Q: Which surface of the target, regulatory protein RecX, does this 63-residue minibinder cover?

Target: MSLDAARDEKIKARDTIFRLLKFRLRSEQEIRTKLKTKKFSDETVNSTVQYFKQLQLIDDRQFAKSWIAARLARPLGINRIRFELKTKGIAEDLIKEQLNAIDDTYSELETVLELGKRRFAKYKNIEPMKAKRRTFEYLSRRGFKTETISKAIRQL

Starting binder: MSEKDRQIHIGHLKDVGRRIKRRRGPGYKEKVRRKIREYAREHDFTPAEEKEVIDAVFADLMQ

Modelled complex:
Amino acid sequence: MSLDAARDEKIKARDTIFRLLKFRLRSEQEIRTKLKTKKFSDETVNSTVQYFKQLQLIDDRQFAKSWIAARLARPLGINRIRFELKTKGIAEDLIKEQLNAIDDTYSELETVLELGKRRFAKYKNIEPMKAKRRTFEYLSRRGFKTETISKAIRQL
Amino acid sequence: MSEKDRQIHIGHLKDVGRRIKRRRGPGYKEKVRRKIREYAREHDFTPAEEKEVIDAVFADLMQ
């Protein structure tokens, strides 16, 4: 590959990633995957990742922090958030670090109690035990811990 | 947009402009303007930011 062709490839790779970053933060793995899908050489993939890391435009710690905050607000449970971060290629120790850094004022139990009451109320014309089971299944799909869900269901 | 982000975009678009100039020859200016306008829309530049970027890129290309 000529010097000009290699330079052109890197410019194209950077342009591709600037487009992705317009929409939201991206993990390093997301960047690598996108560039590989676009068939850029391994050299271009690696140099492009370093380019965006040096500019602090990709940062897996910042990605995980932002991802967690957004998903807690939806709300989604910690179990689902952990799996999503793993899927995005975030290192296990960084996932653990960021989940442990959640604000002390956050309470999964309070979140599940509030959400469970609203969901349970939607089942007003079915047998109460069936309504509780459906509420449990709903909360489980959103990734809340089984222990937390059980505690909240007992208070309905 | 932050001053840091603005300078990053300007740096990238200078490289894009040089590539277009290298590949297109004498008719490159229209293509460069079109690329910057497309990029500006995609990245939600204000009219003032777009003007700054165009001016910086063309100052670079004309040296």
């Amino acid at each position: 590959m000529s010097l000009d062709a290699a330079r052109d490839e890197k410019i194209k790779a950077r342009d591709t990633i600037f487009r992705l970053l317009k929409f939201r933060l991206r993990s390093e793995q997301e960047i690598r995957t996108k560039l590989k899908t676009k068939k850029f050489s391994d050299e271009t993939v690696n140099s492009t990742v370093q380019y965006f890391k040096q500019l602090q435009l990709i940062d897996d710690r910042q990605f995980a922090k932002s991802w967690i905050a957004a998903r807690l607000a939806r709300p989604l449970g910690i179990n689902r958030i952990r799996f999503e971060l793993k899927t995005k290629g975030i290192a296990e120790d960084l996932i653990k670090e960021q989940l442990n850094a959640i604000d002390d004022t956050y309470s999964e139990l309070e979140t599940v109690l509030e959400l469970g009451k609203r969901r349970f109320a939607k089942y007003k014309n079915i047998e109460p035990m069936k309504a509780k089971r459906r509420t449990f299944e709903y909360l489980s799909r959103r990734g809340f811990k089984t222990e937390t869900i059980s505690k909240a269901i007992r208070q309905l | 947009m932050s001053e840091k982000d603005r300078q990053i975009h300007i740096g990238h678009l200078k490289d894009v402009g040089r590539r277009i100039k290298r590949r297109r020859g004498p008719g490159y200016k229209e293509k460069v303007r079109r690329k910057i306008r497309e990029y500006a829309r995609e990245h939600d530049f204000t009219p003032a930011e777009e003007k700054e970027v165009i001016d910086a890129v063309f100052a670079d290309l004309m040296q």

A: A mostly helical face, running from target D8 and I11 past D15 and F18 to K22, with L55, Q56 and L57 alongside. All structures and outcomes here are computed, and none has been measured.

Q: Each round edits the best design so far, the reference. Binder R19 touches target I11 and pairs with D8, while binder K35 pairs with target D15. Does R19W/K35L make the binder less sticky?

A: Yes, it is predicted to be less sticky, with no reliable pose. Losing both salt bridges may be why, though the edits cannot be separated.

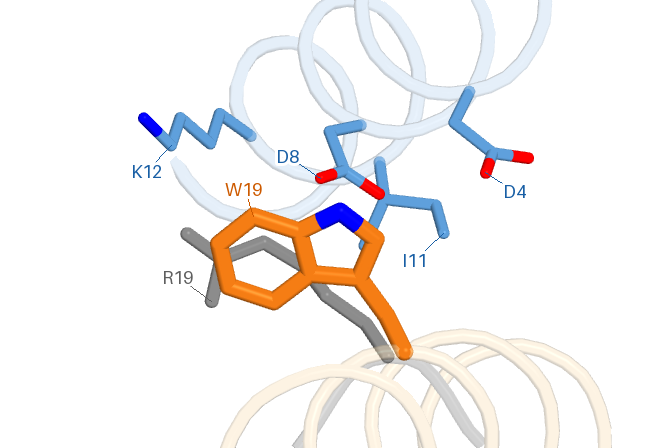
R19W overlaid on the reference pose near target D8, I11 and K12, with the old side chain gray, the new orange and target residues blue. Each close-up shows one of several predicted models, with close polar atoms joined by dashes; a bond that most other predictions lack is treated as absent in the text.

Q: Binder Y39 only grazes target D15 and F18. How does Y39R fare?

A: Far worse, in the prediction, and its placement is uncertain. Such light contacts do not explain the drop.

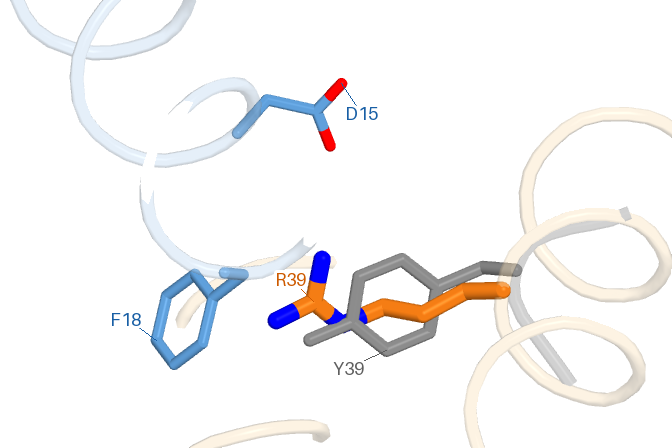
Y39R overlaid on the reference pose beside target D15 and F18.

Q: How would R19M/K35E, replacing the salt-bridge partners of target D8 and D15, change the interaction?

A: It would likely weaken it. No dependable pose emerges, but both positive charges are gone, and the glutamate may repel target D15.

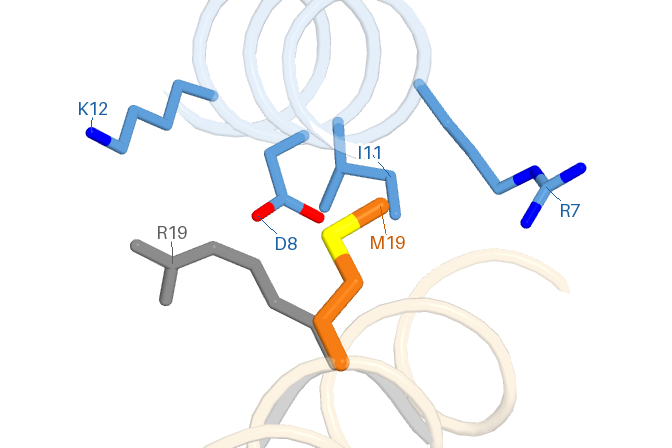
R19M overlaid on the reference pose near target R7, D8 and I11.

Q: Binder K4 hydrogen-bonds to target Q56 and the backbone of L55. Is K4E worth it?

A: Probably not; binding is predicted to fall sharply, leaving the pose unresolved. Glutamate cannot donate hydrogen bonds as lysine does, which may be the cause.

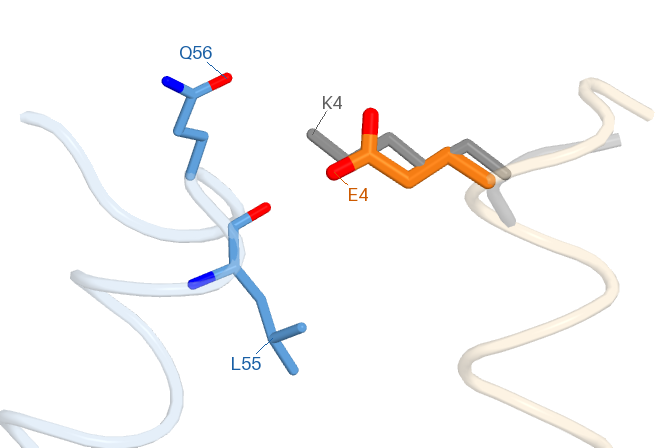
K4E overlaid on the reference pose beside target L55 and Q56.

Q: Y39S shrinks the tyrosine that brushes target D15 and F18. Does it give better affinity?

A: No, poorer predicted affinity, without a trustworthy pose. Since arginine also loses here, the ring may help support the binder's own helices.

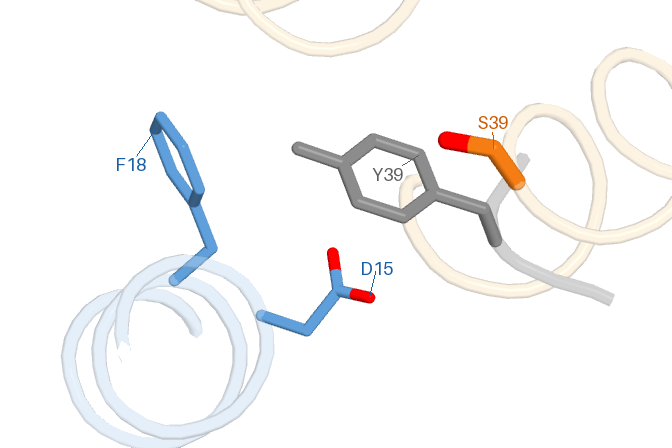
Y39S with target D15 and F18.

Q: Binder D5 scarcely reaches target L57. What is the expected outcome of D5M?

A: Likely much improved, and this becomes the reference. M5 rests against target L57, although binder H43 loses its hydrogen bond to the backbone of target F18. A flexible, nonpolar side chain probably suits leucine better than a carboxylate, which is costly to remove from water.

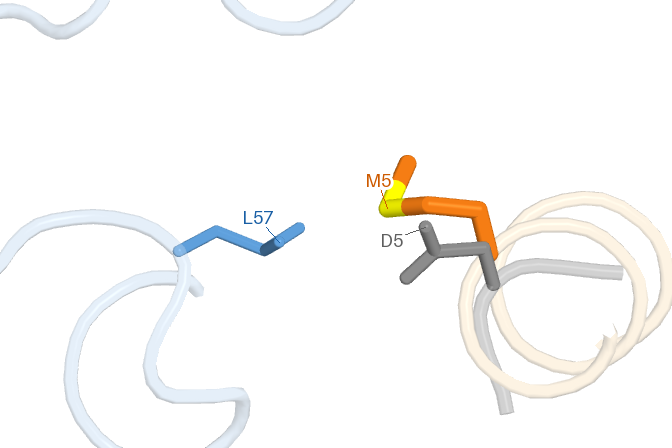
D5M with target L57.

Q: Binder H9 lies against target F18. Does H9R make the binder less sticky?

A: Yes, far less sticky by prediction, with no settled pose. Long, charged arginine may fit poorly where a compact ring meets the phenylalanine.

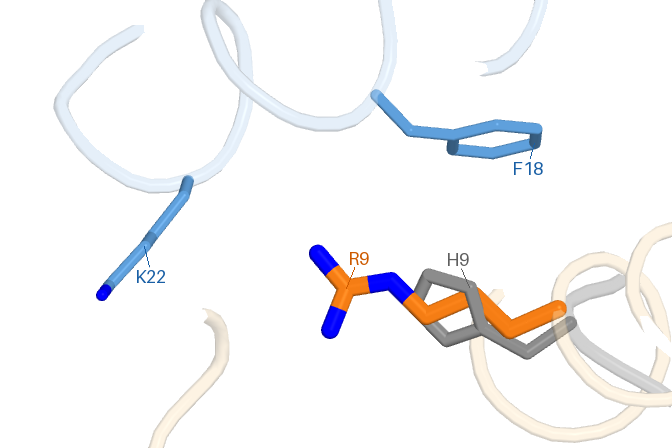
H9R with target F18 and K22.

Q: Binder I8 contacts target F18, L55 and L57; binder H12 contacts target R14 and F18 and hydrogen-bonds to D15. How does I8V/H12Q fare?

A: It is predicted to fare far worse and cannot be placed reliably. Either edit could disturb the packing around target F18.

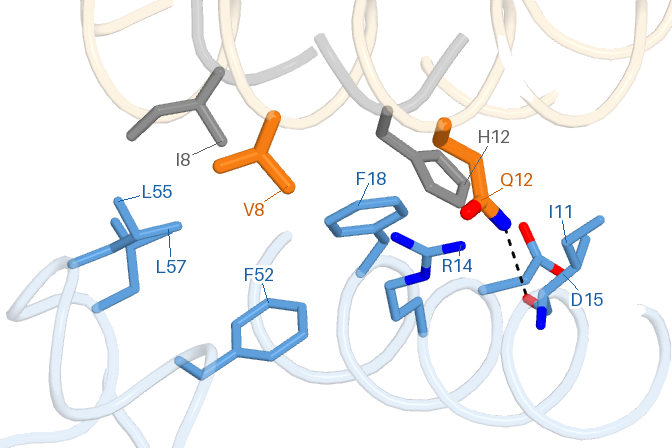
I8V/H12Q with target R14, D15, F18, L55 and L57.

Q: Binder D44, in a loop, forms a salt bridge with target K22. How would D44Q change the interaction?

A: It likely wouldn't, so D44 stays. The bridge disappears, while binder E42 gains packing against target R19. That may compensate, or the bridge may be worth little.

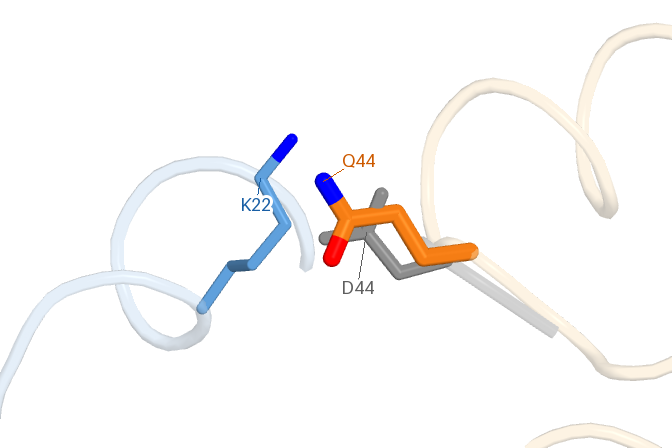
D44Q with target K22.

Q: Binder H9 meets target F18, and binder R23 pairs with target D8. Is H9Q/R23Q worth it?

A: Probably not; binding is predicted to fall. Q9 still touches target F18, while Q23 has no lasting partner. The lost ring, the lost salt bridge or both could be responsible.

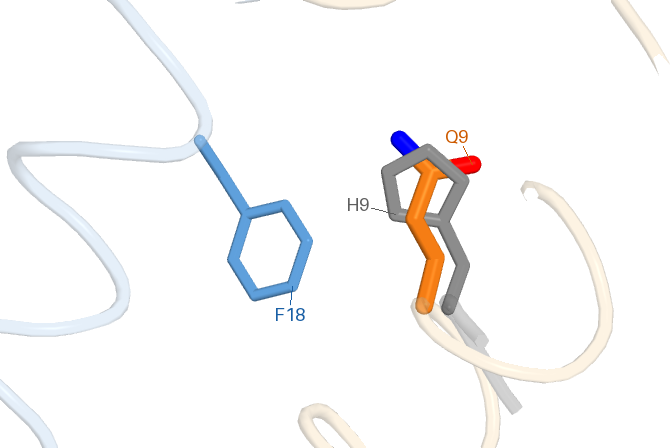
H9Q with target F18.

Q: Binder R19 leans on target D8 and I11, forming a salt bridge with the former. Does R19Q give better affinity?

A: Yes, far better predicted affinity, making this the reference. Q19 hydrogen-bonds to target D8 and the backbone of D4, and fits against R7, D8 and I11. Binder V16 now reaches target I11, and binder R23 reaches target D4. A shorter, neutral amide probably lets the helix sit more snugly while keeping polar partners.

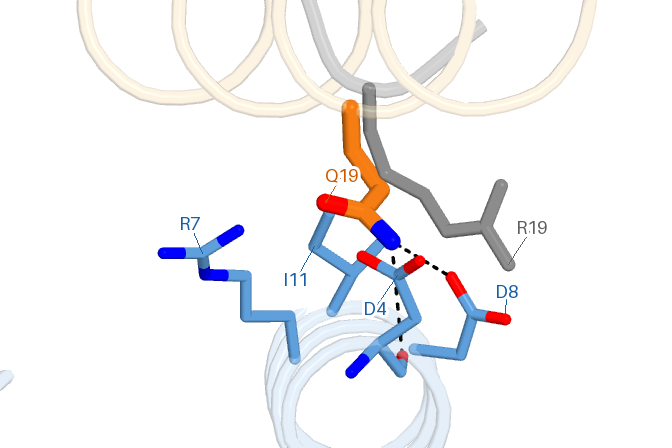
R19Q with target D4, R7, D8 and I11.

Q: Binder R24 makes no consistent contact with the target. What is the expected outcome of R24A?

A: Likely comparable to the reference, and it is not kept. Alanine finds no partner either, so the position seems to lie outside the interface.

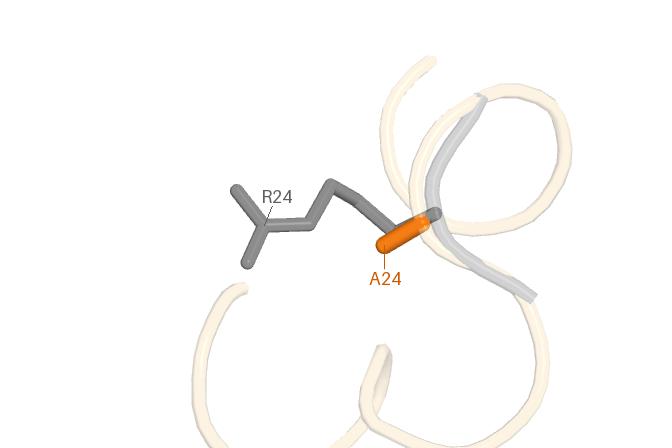
R24A, with no target residue near enough to draw.

Q: Binder I8 touches target F18, L55 and L57. Binder E42 packs and pairs with target R19 and has a backbone hydrogen bond with K22. Does I8A/E42W make the binder less sticky?

A: No, it is predicted to be stickier, and both edits enter the reference. W42 spreads over target R19, K22 and F23, keeping the backbone bond, while A8 retains only F18. Binder M5 gains target F18, binder K4 settles against target Q56 and L57, and binder K35 loses its bridge to target D15. Tryptophan may bury more surface and alanine may make room for its neighbours, but neither is tested alone.

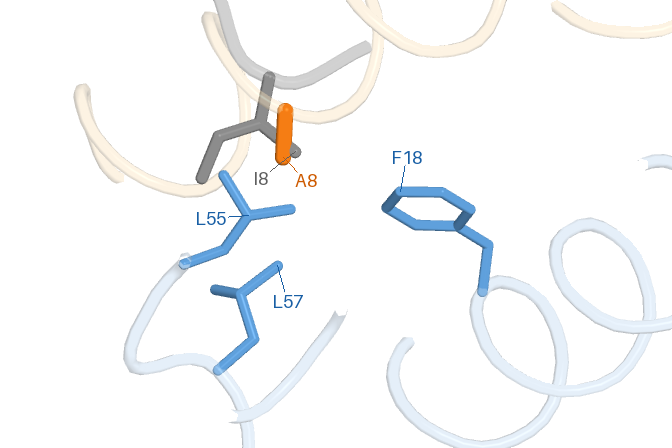
I8A with target F18, L55 and L57.

Q: Binder Q19 engages target D4, R7, D8 and I11, and binder W42 covers target R19, K22 and F23. How does Q19K/W42Q fare?

A: Far worse, as modelled. K19 pairs with target D8 and touches I11 but loses D4 and R7, while Q42 keeps only the backbone bond. Either loss could account for the fall.

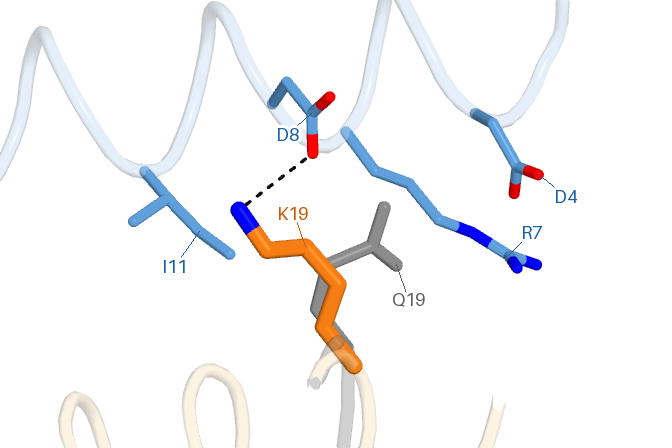
Q19K with target D4, R7, D8 and I11.

Q: Binder H43 sits against target F18 and R19. How would H43W change the interaction?

A: It would be expected to weaken it. W43 keeps target F18 but trades R19 for K22, perhaps because a second bulky ring fits awkwardly beside binder W42.

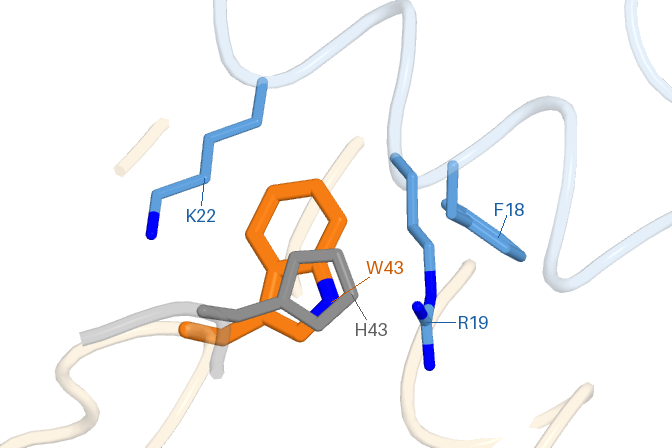
H43W with target F18, R19 and K22.

Q: Binder R23 touches target D4 and forms a salt bridge with D8. Is R23V worth it?

A: Not for binding; no real change is expected, so R23 stays. Valine only skims target D4. The bridge may be dispensable because binder Q19 already engages target D8.

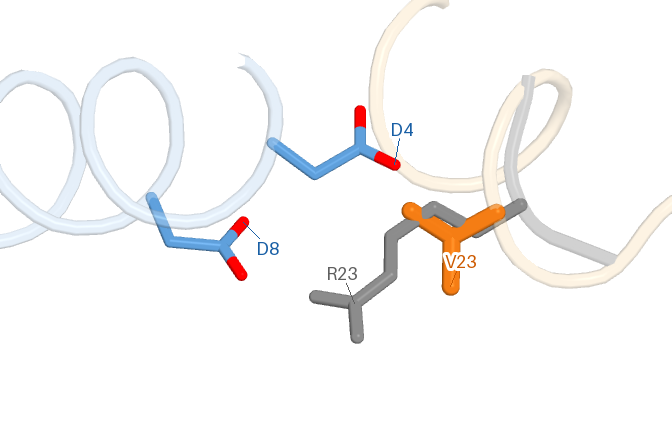
R23V with target D4 and D8.

Q: Which design ranks best overall?

A: The one carrying D5M/I8A/R19Q/E42W, which has a confidently modelled interface and is predicted to bind far better than the start.

Its sequence: MSEKMRQAHIGHLKDVGRQIKRRRGPGYKEKVRRKIREYARWHDFTPAEEKEVIDAVFADLMQ

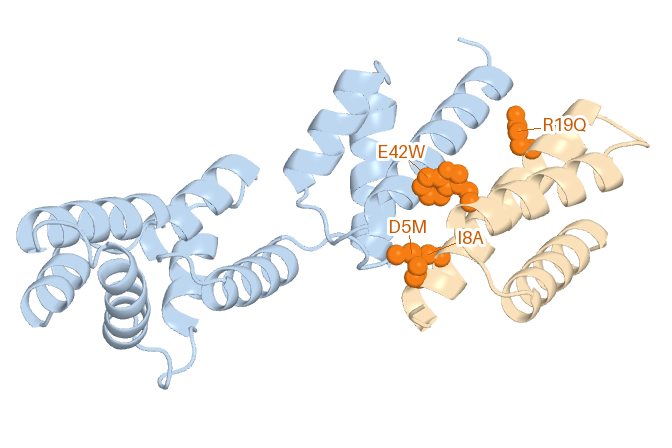
The final complex, with the target pale blue, the binder pale orange and the D5M/I8A/R19Q/E42W side chains as orange spheres.

Q: What does this target want from a binder?

A: The predictions favor close packing around target F18, supplied by binder M5, A8, H9, H12 and H43, with H12 also hydrogen-bonding to target D15. The clearest preferences are on the binder's first helix: nonpolar methionine at position 5, against target L57, and neutral glutamine at 19, bonding to target D4 and D8. On the second helix, tryptophan at 42 is favored over target R19, K22 and F23, at least together with alanine at binder position 8.

They also favor keeping binder K4 and Y39, although the tyrosine hardly meets the target. They argue against glutamate at binder position 4, arginine at 9, tryptophan at 43 and the pair I8V/H12Q. Shape seems to count for more than charge pairing at the edges, where binder R23 or D44 can give up its salt bridge at little predicted cost.